Designing a minibinder against a WXG100 family protein

The target is a WXG100 family type VII secretion target from Chloroflexota, possibly one domain of it: MFSHEEIKLDYGMAEAMIQSFKAGHQELQQASGNMKKIADQLESGALLGKGGEAFVDAINGGLVPSINKLAEKFEELAGDVQDAVRFMQQADKRAKSKF

The starting binder has 94 residues: SKSKQTIEIIKQMLKAVEILLKIVKKMAAASGDEQIAGVIEPLKEMKKALSKALKEEEEEEEEGEEEGEDEEVEKLFEQLAKMFMDLKEKISSL

The site is a largely helical, hydrophobic surface. Binder helix 1 runs past target Leu42, Ile38, Met35, Leu28 and Phe21, while helix 3 lies along target Gly51, Phe55, Ala58 and Ser66. All structures and outcomes here are computed, and none has been confirmed by experiment. Changes always refer to binder residues.

Round 1. What does A30L do in helix 1, where alanine rests against target Phe21? Result: The modelled interface improves, and the change is kept. Leu30 touches target Met17 as well as Phe21, so the longer side chain probably covers hydrophobic surface beyond alanine's reach. Nearby, binder Asp33 gains a salt bridge to target Lys73.

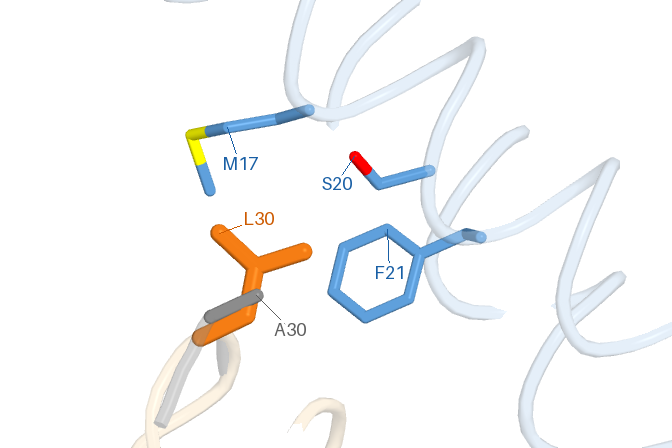
A30L beside target Met17, Ser20 and Phe21, with the old side chain gray, the new one orange and target residues blue. Here and below, any dashes link polar atoms that lie close in one sampled model; the text counts only contacts that most of the models share.

Round 2. How does I9L fare in helix 1, where isoleucine contacts target Ile38 and Leu42? Result: Predicted binding is weaker than for the best design so far. Leu9 keeps Leu42 but loses Ile38. The two side chains are the same size, so their different branching may affect the fit in this particular design.

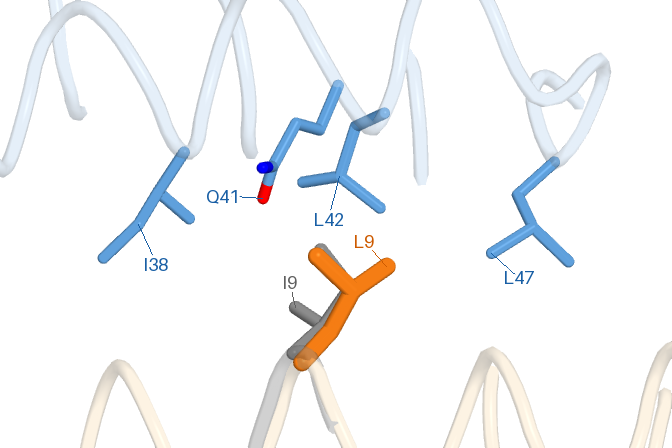
I9L with target Ile38, Gln41, Leu42 and Leu47.

Round 3. What follows from S31F+L80E+F84V? Ser31 in helix 1 touches target Phe21. In helix 3, Leu80 meets target Phe55, and Phe84 spans target Phe55, Ala58, Ile59 and Leu63. Result: The modelled interface deteriorates sharply. Phe31 contacts target Leu77 instead, Glu80 puts a charge against Phe55, and Val84 loses Phe55 and Ile59. Poorer cover of this hydrophobic patch is a likely cause, though no change is tested alone.

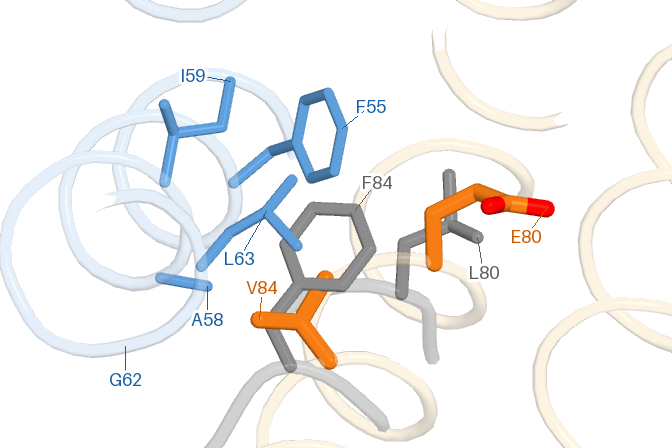
F84V and L80E around target Phe55, Ala58, Ile59 and Leu63.

Round 4. What happens with M27L+I91P? Met27 in helix 1 lies against target Ser20, Phe21 and Phe74, and Ile91 in helix 3 against target Ser66 and Lys69. Result: Predicted binding is greatly reduced. The binder cannot be placed reliably, so the new contacts are unknown. Proline lacks the backbone NH that helical hydrogen bonding needs, making it the likelier culprit, but the two effects cannot be separated.

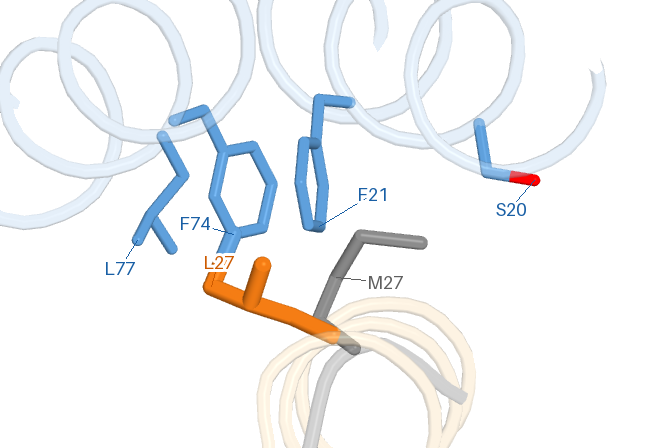
M27L with target Ser20, Phe21, Phe74 and Leu77.

Round 5. What is the effect of E57L+D70K? Neither Glu57 in helix 2 nor Asp70 in a loop has a lasting contact with the target. Result: Predicted binding is stronger, and both changes are carried forward. The new residues also stay clear of the target, so their contacts do not explain the gain. Elsewhere, binder Ile10, Phe84 and Met85 pick up target Phe55, Gly62 and Gly61 respectively, while the Asp33 salt bridge disappears. Removing negative charge from an acidic binder may act indirectly.

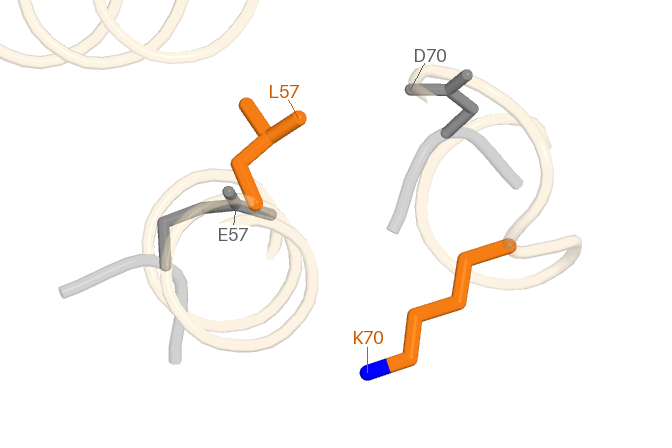
E57L and D70K, with no target residue near enough to draw.

Round 6. How does I23V+E74D+I91V compare with the best design so far? Ile23 in helix 1 contacts target Glu27 and Leu28. In helix 3, Glu74 grazes target Gly51, and Ile91 meets target Ser66 and Lys69. Result: Predicted binding is essentially unchanged, and the changes are dropped. Val23 adds target Gly24, Asp74 sits against Gly51, and Val91 adds target Leu70. Each shorter side chain keeps its chemistry and partners, which probably explains the tolerance.

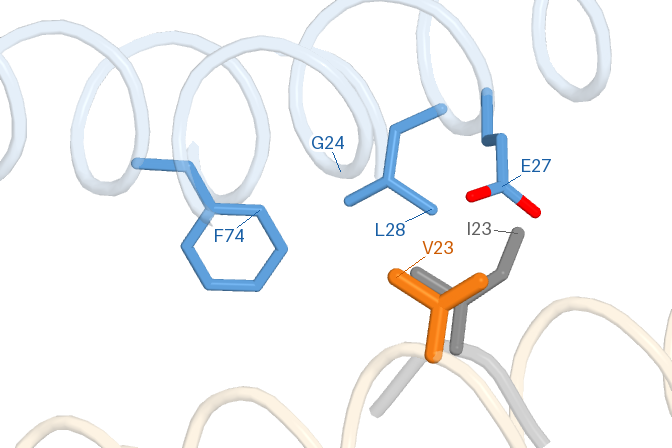
I23V with target Gly24, Glu27, Leu28 and Phe74.

Round 7. What does I36L+L80T bring? Ile36 in helix 2 touches target Phe74, and Leu80 touches target Phe55. Result: The modelled interface deteriorates. Both new residues keep those partners, but binder Leu94 loses target Lys69 and Leu70, and binder Phe84 loses target Gly62. Small, polar threonine may suit the Phe55 ring less than leucine does, although I36L could also contribute.

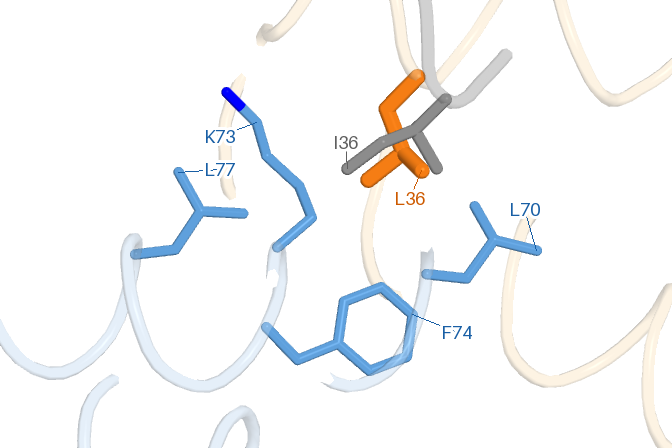
I36L with target Leu70, Lys73, Phe74 and Leu77.

Round 8. What comes of I9L+K15A in helix 1? Ile9 now contacts target Gln41 and Leu42, while Lys15 has no regular partner on the target. Result: Predicted binding stays about level, so neither change is kept. Ala15 remains off the interface, and Leu9 reaches target Ile38, Gln41 and Leu42. Unlike in round 2, leucine meets Ile38, suggesting that its fit depends on the surrounding design.

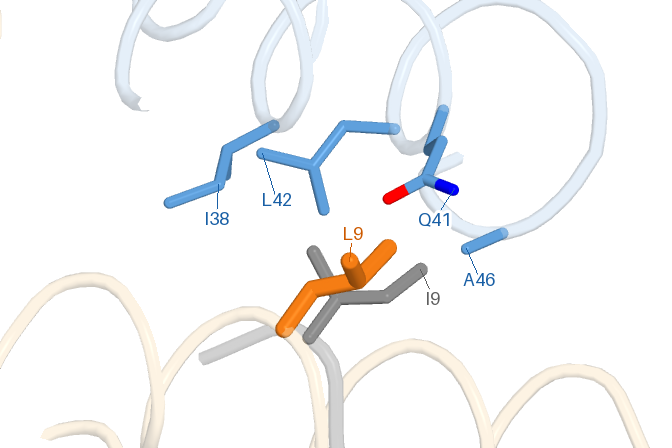
I9L with target Ile38, Gln41, Leu42 and Ala46.

Round 9. What does M13N do in helix 1, where methionine lies among target Met35, Ile38, Phe55 and Ile59? Result: Predicted binding is much weaker. Asn13 retains only Phe55. Its amide needs hydrogen-bond partners that these hydrophobic side chains offer poorly, so burying it is probably costly.

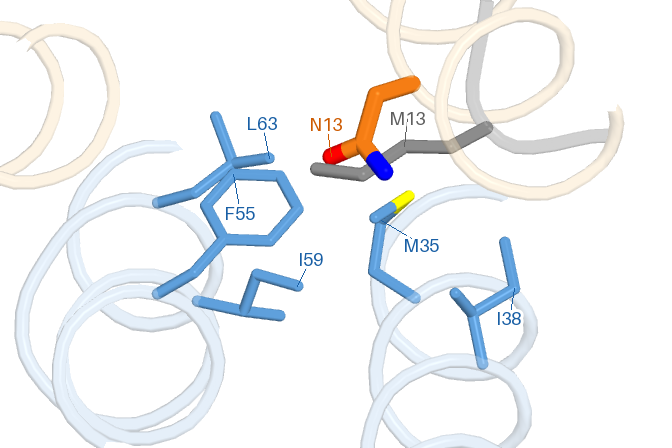
M13N among target Met35, Ile38, Phe55, Ile59 and Leu63.

Round 10. How does helix 3 respond to F77L+E78Y+F84N? Phe77 contacts target Gly51 and Phe55, Glu78 brushes Gly51, and Phe84 covers target Phe55, Ala58, Ile59, Gly62 and Leu63. Result: Predicted binding is reduced by a wide margin. Leu77 keeps its partners and adds target Leu48, and Tyr78 lies against target Lys50, Gly51 and Ala54, but Asn84 holds only Ala58. As in round 3, losing the ring at 84 is a plausible cause, though it is not isolated.

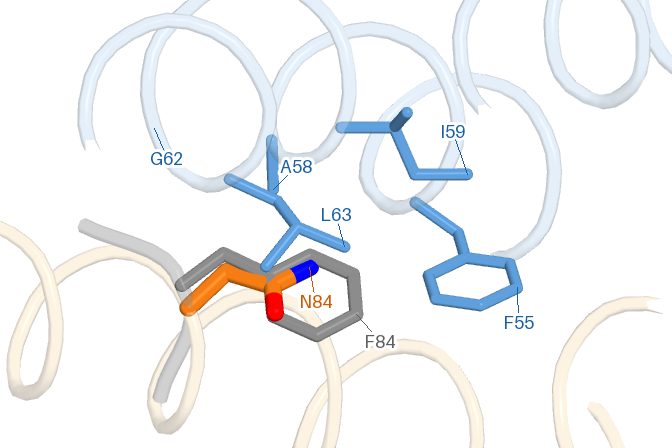
F84N with target Phe55, Ala58, Ile59, Gly62 and Leu63.

Round 11. What happens with T6A+I23V in helix 1? Thr6 skims target Ala46, and Ile23 contacts target Glu27 and Leu28. Result: The modelled interface holds about steady, and the best design so far stands. Ala6 has no lasting contact, and Val23 again adds target Gly24. Thr6 seems to contribute little here, and either branched residue appears to serve at 23.

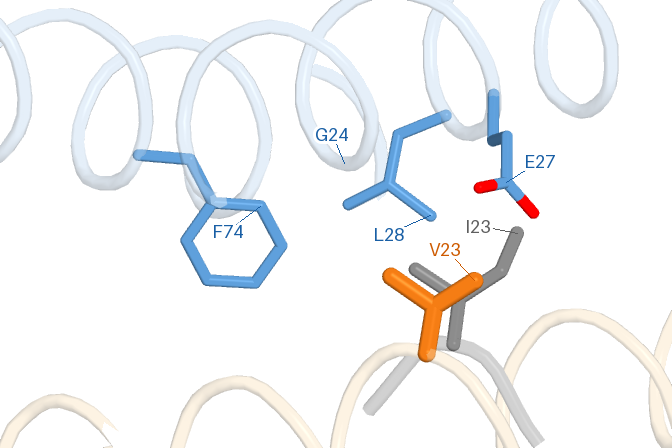
I23V beside target Gly24, Glu27, Leu28 and Phe74.

Round 12. How does Q5N+A81H fare? Gln5 in helix 1 makes no consistent target contact, and Ala81 in helix 3 rests on target Ala54. Result: The modelled interface deteriorates greatly. Asn5 just reaches target Ala46, and His81 touches target Ala54 and Ala58. Binder Ile10 loses target Phe55, and binder Phe84 loses target Gly62. The bulky histidine may wedge closely fitted helices apart, though it is not tested alone.

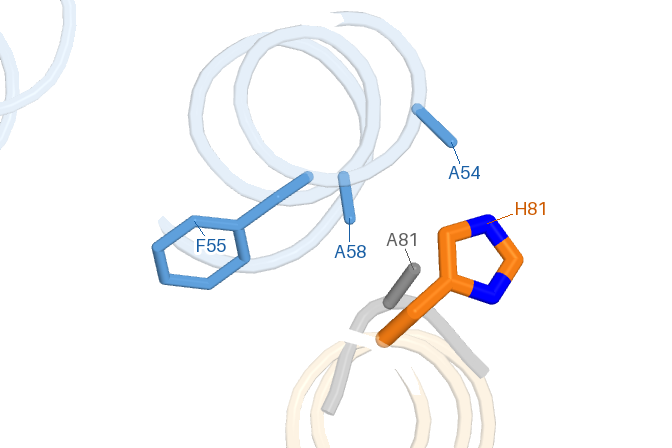
A81H with target Ala54, Phe55 and Ala58.

Round 13. What follows from M13A+A16I+M27G in helix 1? Met13 contacts target Met35, Ile38, Phe55 and Ile59, Ala16 touches Met35, and Met27 meets target Ser20, Phe21 and Phe74. Result: Predicted binding is improved, and all three changes are carried forward. Ala13 keeps only Ile38, and Gly27 hardly reaches Phe21 and Phe74, but Ile16 spreads over target Ala31, Asn34, Met35 and Ile38. The Asp33 salt bridge returns. Moving bulk from 13 to 16 may seat the helix better, though the credit cannot be divided. Tolerance of alanine here suggests that polarity was part of asparagine's problem in round 9.

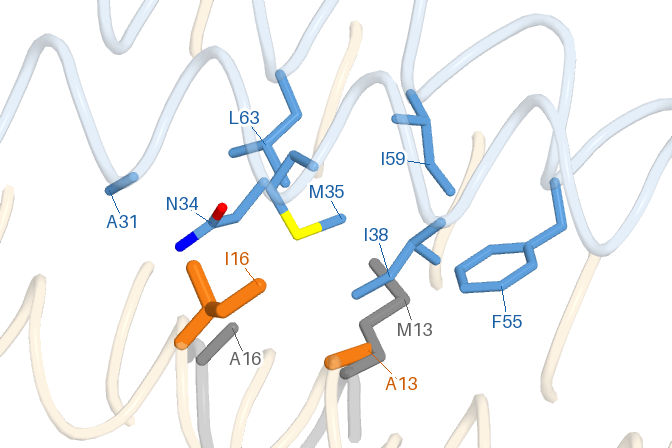
M13A and A16I with target Ala31, Asn34, Met35, Ile38 and Phe55.

Round 14. What does D33S+S92N do in the loops? Asp33 forms a salt bridge with target Lys73, and Ser92 lightly touches target Lys69. Result: There is no clear shift in predicted binding, and the changes are set aside. Neither new residue keeps a stable target contact. The salt bridge seems dispensable, perhaps because water competes for charges at the interface edge.

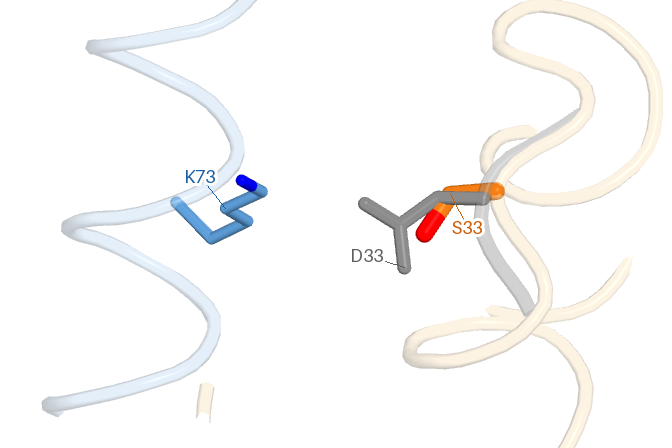
D33S with target Lys73.

Round 15. What is the effect of F77Y in helix 3, where phenylalanine contacts target Leu47, Gly51 and Phe55? Result: Predicted binding is about the same, so Phe77 stays. Tyr77 keeps Gly51 and Phe55 and trades Leu47 for target Gly52. The shared ring probably preserves the main packing, with no evident benefit from the hydroxyl.

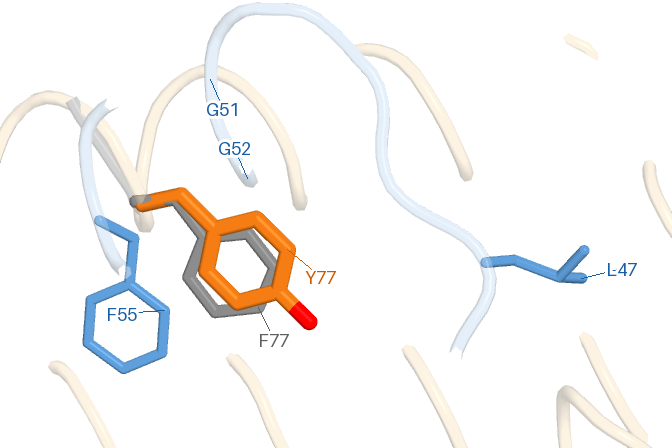
F77Y with target Leu47, Gly51, Gly52 and Phe55.

Round 16. How does I9L+I91V compare? Ile9 contacts target Ile38, Gln41 and Leu42, and Ile91 contacts target Ser66 and Lys69. Result: The modelled interface is effectively unchanged, and neither change is adopted. Both new residues keep the same partners, suggesting that similar hydrophobic side chains are interchangeable here.

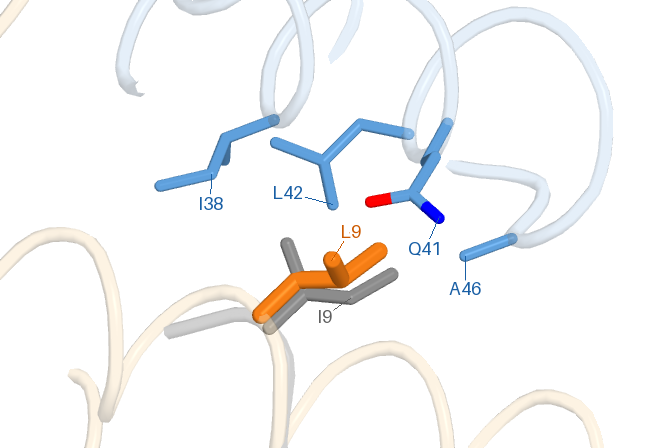
I9L beside target Ile38, Gln41, Leu42 and Ala46.

The best design overall comes from round 13 and carries M13A+A16I+M27G+A30L+E57L+D70K. Its interface is confidently modelled, and its predicted binding is far stronger than that of the start: SKSKQTIEIIKQALKIVEILLKIVKKGAALSGDEQIAGVIEPLKEMKKALSKALKELEEEEEEGEEEGEKEEVEKLFEQLAKMFMDLKEKISSL

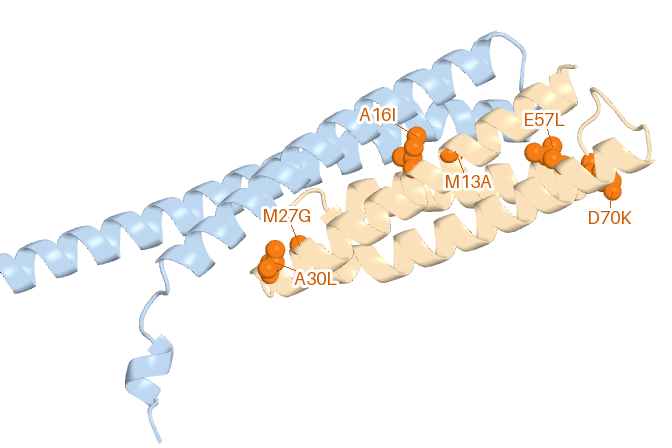
The whole final complex, with the target pale blue, the binder pale orange and side chains that differ from the start as orange spheres.

The predictions favor hydrophobic cover along binder helices 1 and 3. In helix 1, that means leucine at 30 against target Phe21, and isoleucine at 16 over target Met35 and Ile38, in combination with small residues at 13 and 27. Isoleucine is the safer choice at 9, while valine appears acceptable at 23 and 91. In helix 3, the predictions favor keeping an aromatic ring at 77, Leu80 and Phe84 around target Phe55, with a small Ala81 facing target Ala54. The salt bridge to target Lys73 looks optional, and E57L+D70K helps the modelled interface without touching the target.

The clearest thing to avoid is polar asparagine at binder position 13. On evidence from combined changes, the predictions also disfavor polar or charged residues at 80, smaller ones at 84, bulk at 81 and proline at 91.